Engineer: The target is an HNH nuclease domain-containing protein from Bacillaceae.

Target sequence: MNDVLDYKLVQEYTRVPGYSDYWVDLDQGIIYSIRRGYLKKLKSNLNDSGYYMNTLYDENGSKTFTTHAIVMAAKQQMLINSWLSIGLTVHHRNENPEDNSADNLELRTRTAQALDYKDRLSEQRLGKPRCKVTENDIVDILLDFSDFDGTISKYASVVADKYDMTRINAYLILKRKTWKHVDVNNQQLN

Starting nanobody, numbered sequentially like the target: QVQLQESGGGLVQAGGSLRLSCAASGSGFTLEQVDWDRQAPGKQRELVATISRGGRTNYADSVKGRFTISRDNAKNTVYLQMNSLKPEDTAVYYCNAEVLEYEVEMLTYWGQGTQVTVSS

The two are predicted to dock like this:
Amino acid sequence: MNDVLDYKLVQEYTRVPGYSDYWVDLDQGIIYSIRRGYLKKLKSNLNDSGYYMNTLYDENGSKTFTTHAIVMAAKQQMLINSWLSIGLTVHHRNENPEDNSADNLELRTRTAQALDYKDRLSEQRLGKPRCKVTENDIVDILLDFSDFDGTISKYASVVADKYDMTRINAYLILKRKTWKHVDVNNQQLN
Amino acid sequence: QVQLQESGGGLVQAGGSLRLSCAASGSGFTLEQVDWDRQAPGKQRELVATISRGGRTNYADSVKGRFTISRDNAKNTVYLQMNSLKPEDTAVYYCNAEVLEYEVEMLTYWGQGTQVTVSS
Repeated sequence: MNDVLDYKLVQEYTRVPGYSDYWVDLDQGIIYSIRRGYLKKLKSNLNDSGYYMNTLYDENGSKTFTTHAIVMAAKQQMLINSWLSIGLTVHHRNENPEDNSADNLELRTRTAQALDYKDRLSEQRLGKPRCKVTENDIVDILLDFSDFDGTISKYASVVADKYDMTRINAYLILKRKTWKHVDVNNQQLN
Repeated sequence: QVQLQESGGGLVQAGGSLRLSCAASGSGFTLEQVDWDRQAPGKQRELVATISRGGRTNYADSVKGRFTISRDNAKNTVYLQMNSLKPEDTAVYYCNAEVLEYEVEMLTYWGQGTQVTVSS
């Protein structure tokens, strides 16, 4: 990240511990990136469990987390998942796992919270469709590839993790075998 | 933590059937999307079939109508029923799964693979 970031752009946001390029709007539960030198709202995808997910990048690669874990980490200024070592989990106060505003999130003891949450999520997952990739997602994938310092094969794993697709399907997008009508003009795919 | 146990591979004559299983075990996890891939000697790994936690499936053209992927979420197990097997189906079959651990992190696990050999 560089020093050209306008202070005004992140004035109302909270940085994610351990991820210097990522900031959270705690009021809305929205994750922003400054990796490209400007503020970009990250897209969140629902997994089959009914949780929104985001992929965070650092110099060592990427990890994909639930959005509520990222928001909680920012809210508490703790490393992501560190509350697990003291027996706590994240609970949505209104029982809506899609509402990741910080005021809706609390840390609770793992046993009681995990039982209630598992039962609810099992019912939701059986009835909810998986998140589908959109043309805007493809644009983001291809633009993010232009910033990626690595091979297509390595980045395909990143995309597969982020967009809930197989590595092979991600590889086909990057090799321009699928979604060929989406064009970002400034990419060179290896 | 989470382990994937593959089973059901072996030697079978052309026209025969095999049923592969991929069972996930451990604690604090949810088994999300599961794929079966295969890799024949000297060839690139290819997708065979995929299944979401909700049961949505997709198949490679080469196996459509012959292979069926299914899952039992109560047992955290995914199956690949392989019918009308051909010598070109000979490969190592890999289960790979996306796993949500402790409602925090999504991780990908791969099995070590199981050999399927189809004799003519």

Analyst: Every structure and outcome here is computed, and none has been confirmed by experiment.

Engineer: The first trial makes E98R and E103D in the nanobody's CDR3. What do they do?

Analyst: E98 has no stable target contact. E103 packs against and hydrogen-bonds to target Y51, while its backbone bonds to target T66 and H68. The pair is a predicted gain and becomes the parent. The pose shifts and binder E32 now meets target N47, but D103 keeps the same contacts and R98 finds none, so the cause is unclear.

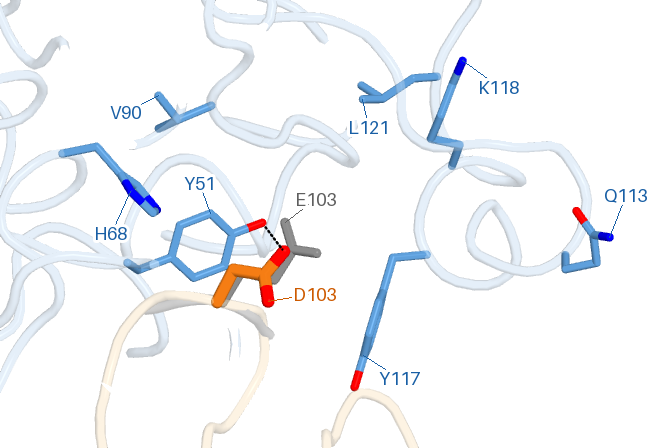
E103D near target Y51, H68 and Y117, with the old side chain gray, the new one orange and target residues blue. Throughout, dashed lines are the polar contacts of just the one model drawn; the text counts only contacts that most of the models share.

Engineer: What about T30P in CDR1 with D103S? T30 only grazes target S49, and D103 holds target Y51, T66 and H68.

Analyst: That is a large predicted loss, with no reliable pose. Serine may be too short to reach target Y51, or proline may distort CDR1.

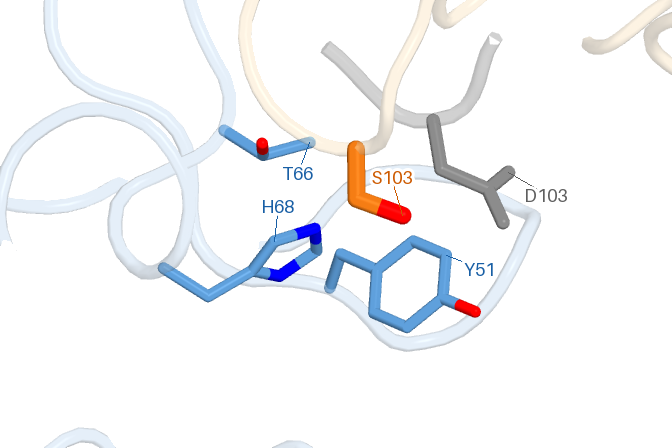
D103S beside target Y51, T66 and H68.

Engineer: Y102 in CDR3 rests against target L84. How does Y102T fare?

Analyst: It is predicted to destabilize the complex severely, leaving no trustworthy pose. Threonine probably cannot cover that leucine as a broad aromatic ring does.

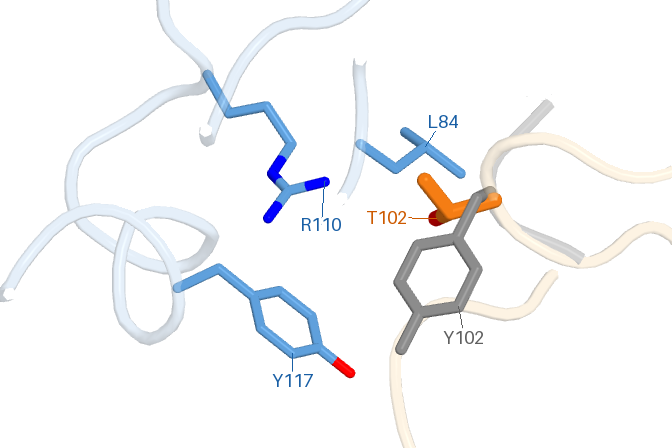
Y102T with target L84, R110 and Y117.

Engineer: And L100R with M106E, both in CDR3?

Analyst: L100 lies against target Y51 and T66. M106 contacts target N47, M53 and T64, pairing backbones with T64. Predicted binding falls sharply, and no dependable pose emerges. Both substitutions put charge where a hydrophobic side chain packed, so either could be responsible.

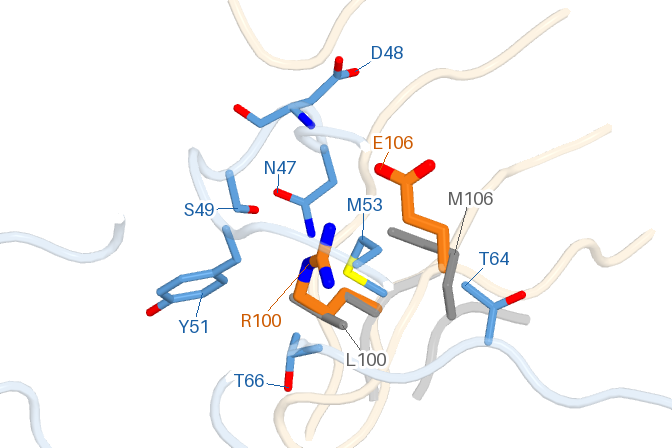
L100R and M106E among target N47, Y51, M53, T64 and T66.

Engineer: Suppose D103E restores the glutamate at target Y51, while E105D shortens the residue lying on target F65.

Analyst: The predicted loss is large, with no convincing pose. Since the starting design accommodates E103, I suspect D105, which has less chain to lay on the phenylalanine, but this trial does not isolate it.

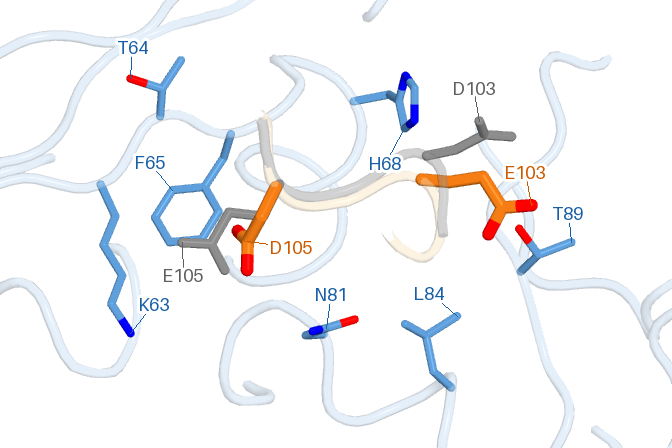
D103E and E105D near target F65, H68 and N81.

Engineer: In CDR2, R53 packs on target D48 and bonds to it through the backbone. What does R53L do?

Analyst: It is predicted to boost binding and is carried forward. Leucine keeps both interactions, and binder E32 adds a hydrogen bond to target N47. The arginine made no salt bridge, so a less flexible hydrophobic side chain may do the same job at lower cost.

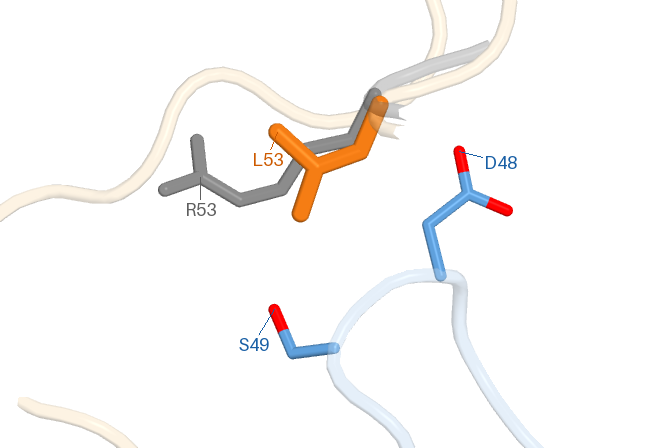
R53L beside target D48 and S49.

Engineer: How about E32I in CDR1 with S52R in CDR2?

Analyst: E32 hydrogen-bonds to target N47, S49 and the backbone of D48 and S49, despite sitting near D48's negative charge. S52 only brushes D48. This variant is predicted to bind more weakly. R52 forms a salt bridge with target D48, but I32 hardly reaches that loop, and binder L53 loses its backbone bond. The new charge pair apparently cannot repay the lost hydrogen bonds.

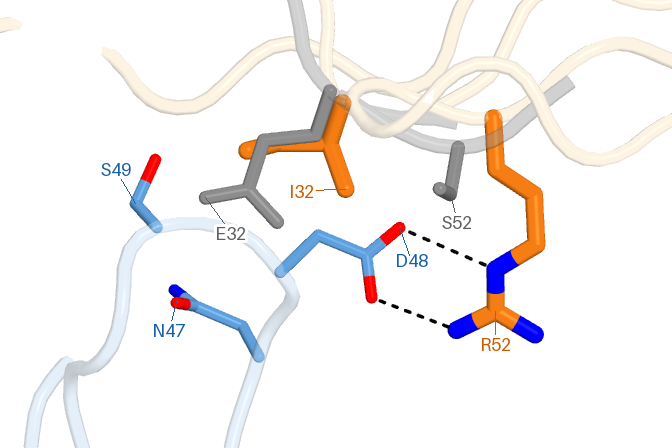
E32I and S52R at target N47, D48 and S49.

Engineer: S52 skims target D48, and L53 packs against it. What happens with S52D and L53T?

Analyst: They bring a large predicted loss, and the pose becomes uncertain. D52 could repel target D48, while threonine offers less hydrophobic surface than leucine.

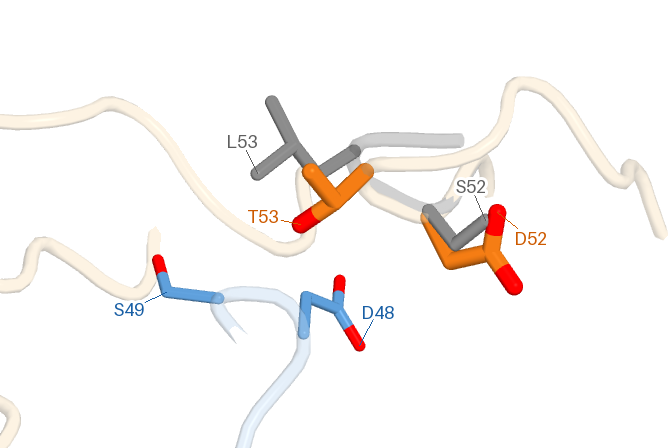
S52D and L53T next to target D48 and S49.

Engineer: Take T30I with E101Y. T30 scarcely meets target S49, and E101 in CDR3 has no lasting contact.

Analyst: Together they are predicted to stabilize the complex, giving a new parent. In a shifted pose, I30 packs on target L115, Y117 and R120, and Y101 on target L84. Target Y117 also gains a backbone hydrogen bond from binder L31 and packing from binder L53. Covering these nonpolar surfaces plausibly outweighs the packing that binder E32 and M106 give up.

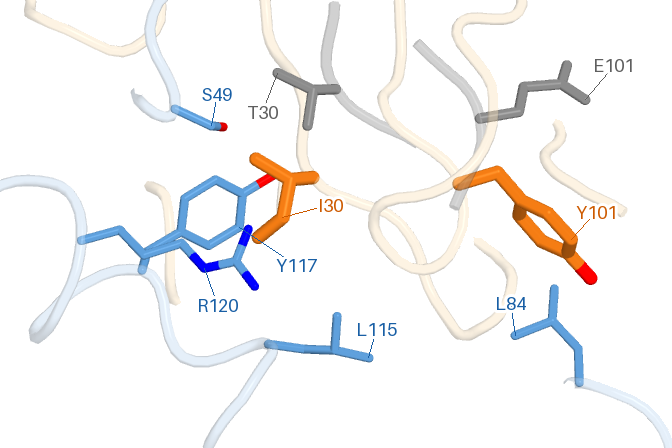
T30I and E101Y with target L84, L115, Y117 and R120.

Engineer: F29 in CDR1 makes only glancing contact with target L115. What does F29E change?

Analyst: It is predicted to diminish binding greatly. E29 has no persistent contact, and the pose moves. Binder L31 and L53 lose target Y117, and binder I30 loses target R120, though binder D35 gains a salt bridge to target R167. The phenylalanine may support the loop's shape, positioning its neighbors.

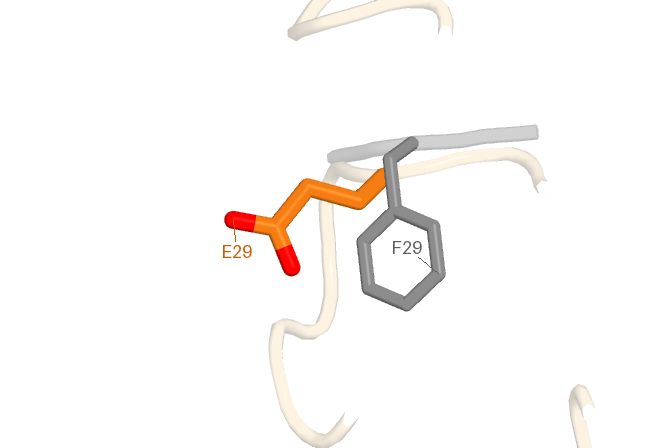
Close-up of the binder's F29E substitution.

Engineer: What about E32Y with L53T?

Analyst: E32 hydrogen-bonds to the target's D48–S49 loop, and L53 now spans target D48, S49, Y117 and L121. The result is a steep predicted loss without a credible pose. Tyrosine may not fit the glutamate's bonding arrangement. L53T has now appeared in two heavy losses, though never alone.

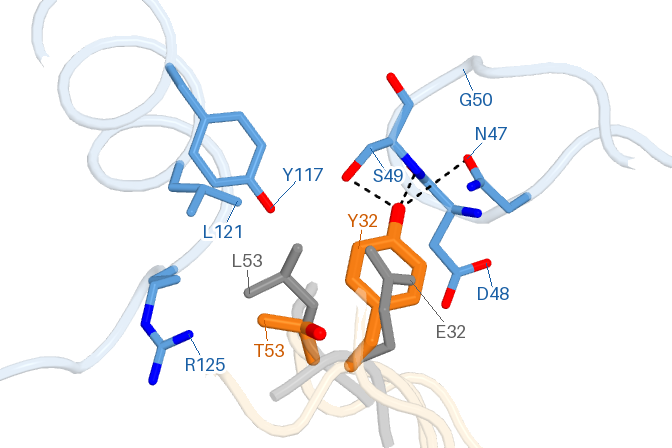
E32Y and L53T among target N47, D48, S49, Y117 and L121.

Engineer: I30 sits on target L115, Y117 and R120. How does I30V compare?

Analyst: Predicted binding is essentially unchanged, and the parent stays. Valine lets go of target L115 but retains Y117 and R120, suggesting that a smaller branched hydrocarbon is enough.

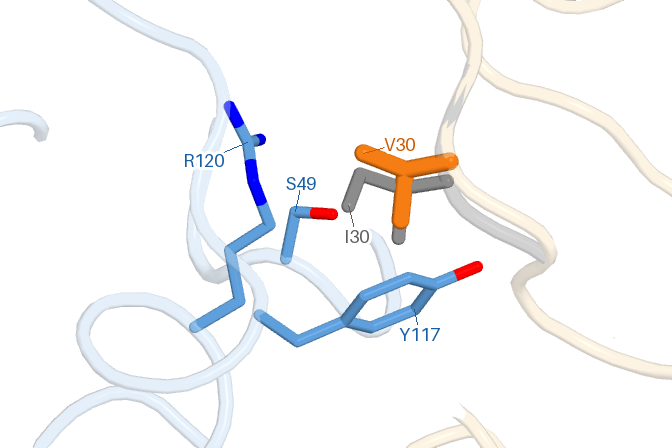
I30V near target S49, Y117 and R120.

Engineer: And I30S with Y102E? I30 covers that same patch, while Y102 now touches target L84, R110 and L115.

Analyst: The variant is predicted to bind far more weakly, in a different pose. S30 merely brushes target S49. E102 still meets target L84 and forms a salt bridge with R110, but that seems a poor exchange for hydrophobic packing at two positions.

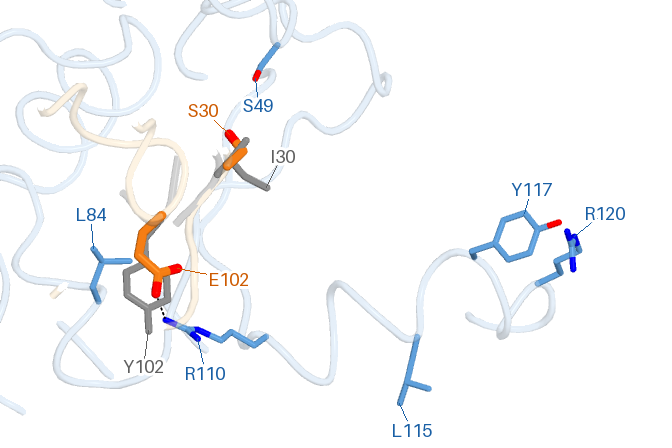
I30S and Y102E with target L84, R110, L115, Y117 and R120.

Engineer: What if L53Y comes with Y102I? L53 reaches from target D48 to L121, and Y102 lies across target L84, R110 and L115.

Analyst: They are predicted to destabilize the complex badly, with no clear pose. Tyrosine may crowd position 53, or isoleucine may lack the ring's reach at 102. Hydrophobicity alone appears insufficient.

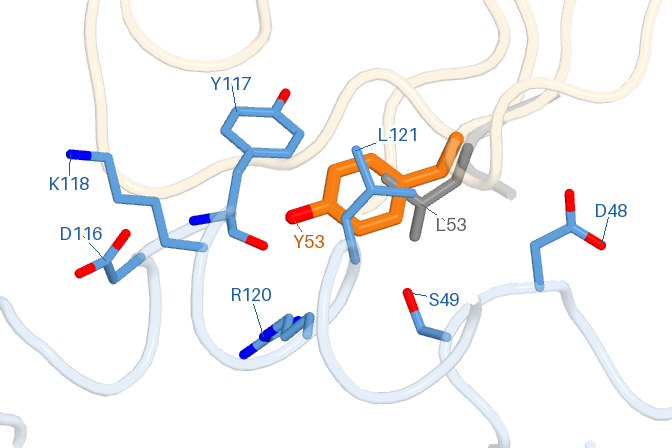
L53Y among target D48, S49, Y117 and L121.

Engineer: I30T returns the residue on target L115, Y117 and R120 to threonine, keeping binder Y101. What follows?

Analyst: A predicted loss. The pose shifts, T30 only skims target S49, and binder L31 and L53 lose target Y117. This isolates a contribution from I30. Threonine is about the size of the tolerated valine, so its polar hydroxyl is the likely problem.

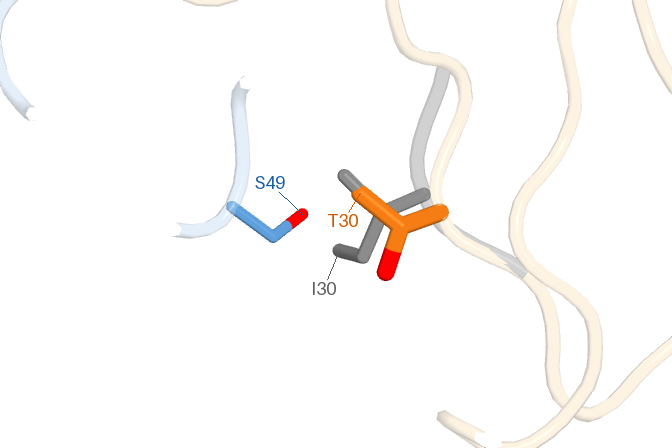
I30T beside target S49.

Engineer: How do G28L in CDR1 and D103N fare?

Analyst: G28 lightly touches target L115. D103 holds target Y51, T66 and H68, and in this parent also forms a salt bridge with target R120. The predicted loss is large. N103 keeps everything except the salt bridge, L28 just grazes target A114, and binder I30 slips off target R120. Framework residues gain contacts with target R167, apparently without compensating. The missing charge may matter, but so may the glycine's flexibility.

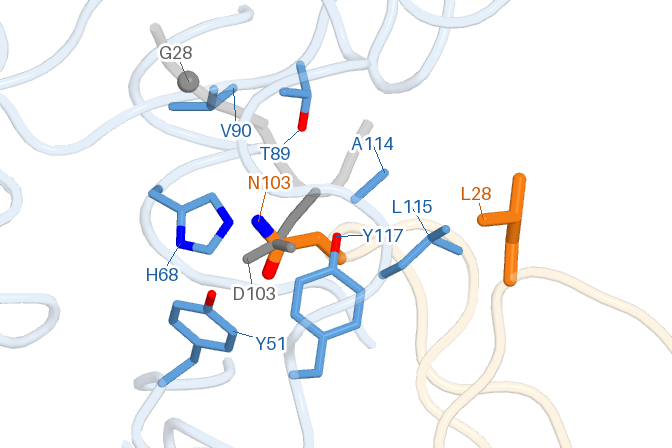
G28L and D103N with target Y51, H68, A114, L115 and Y117.

Engineer: Which design comes out best overall?

Analyst: The one carrying T30I, R53L, E98R, E101Y and E103D. It has a confidently modelled interface and is predicted to bind much more tightly than the start.

Final sequence: QVQLQESGGGLVQAGGSLRLSCAASGSGFILEQVDWDRQAPGKQRELVATISLGGRTNYADSVKGRFTISRDNAKNTVYLQMNSLKPEDTAVYYCNARVLYYDVEMLTYWGQGTQVTVSS

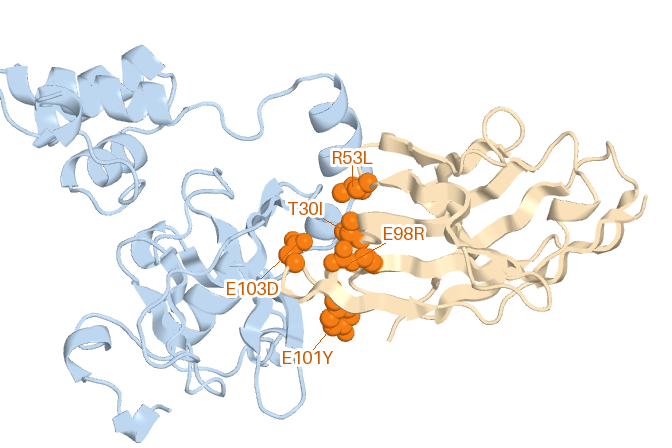
The final complex, with the target pale blue, the binder pale orange and side chains that differ from the start as orange spheres.

Engineer: What does this target want from a binder?

Analyst: The predictions favor a CDR3 whose V104 and M106 pair backbones with target T66 and T64, with hydrophobic L100 on target Y51 and M106 on target M53. They favor tyrosine at binder 102 over target L84, R110 and L115. Binder Y101 on target L84, D103 between target Y51 and R120, and E105 on target F65 also look useful, though each was only changed in a pair.

Around target Y117, they favor isoleucine or valine at binder 30 and leucine at 53, with F29 retained nearby and E32 hydrogen-bonding to the target's D48–S49 loop. They disfavor polar residues at 30, glutamate at 29, losing the ring at 102, and trading established packing or hydrogen bonds for a new salt bridge.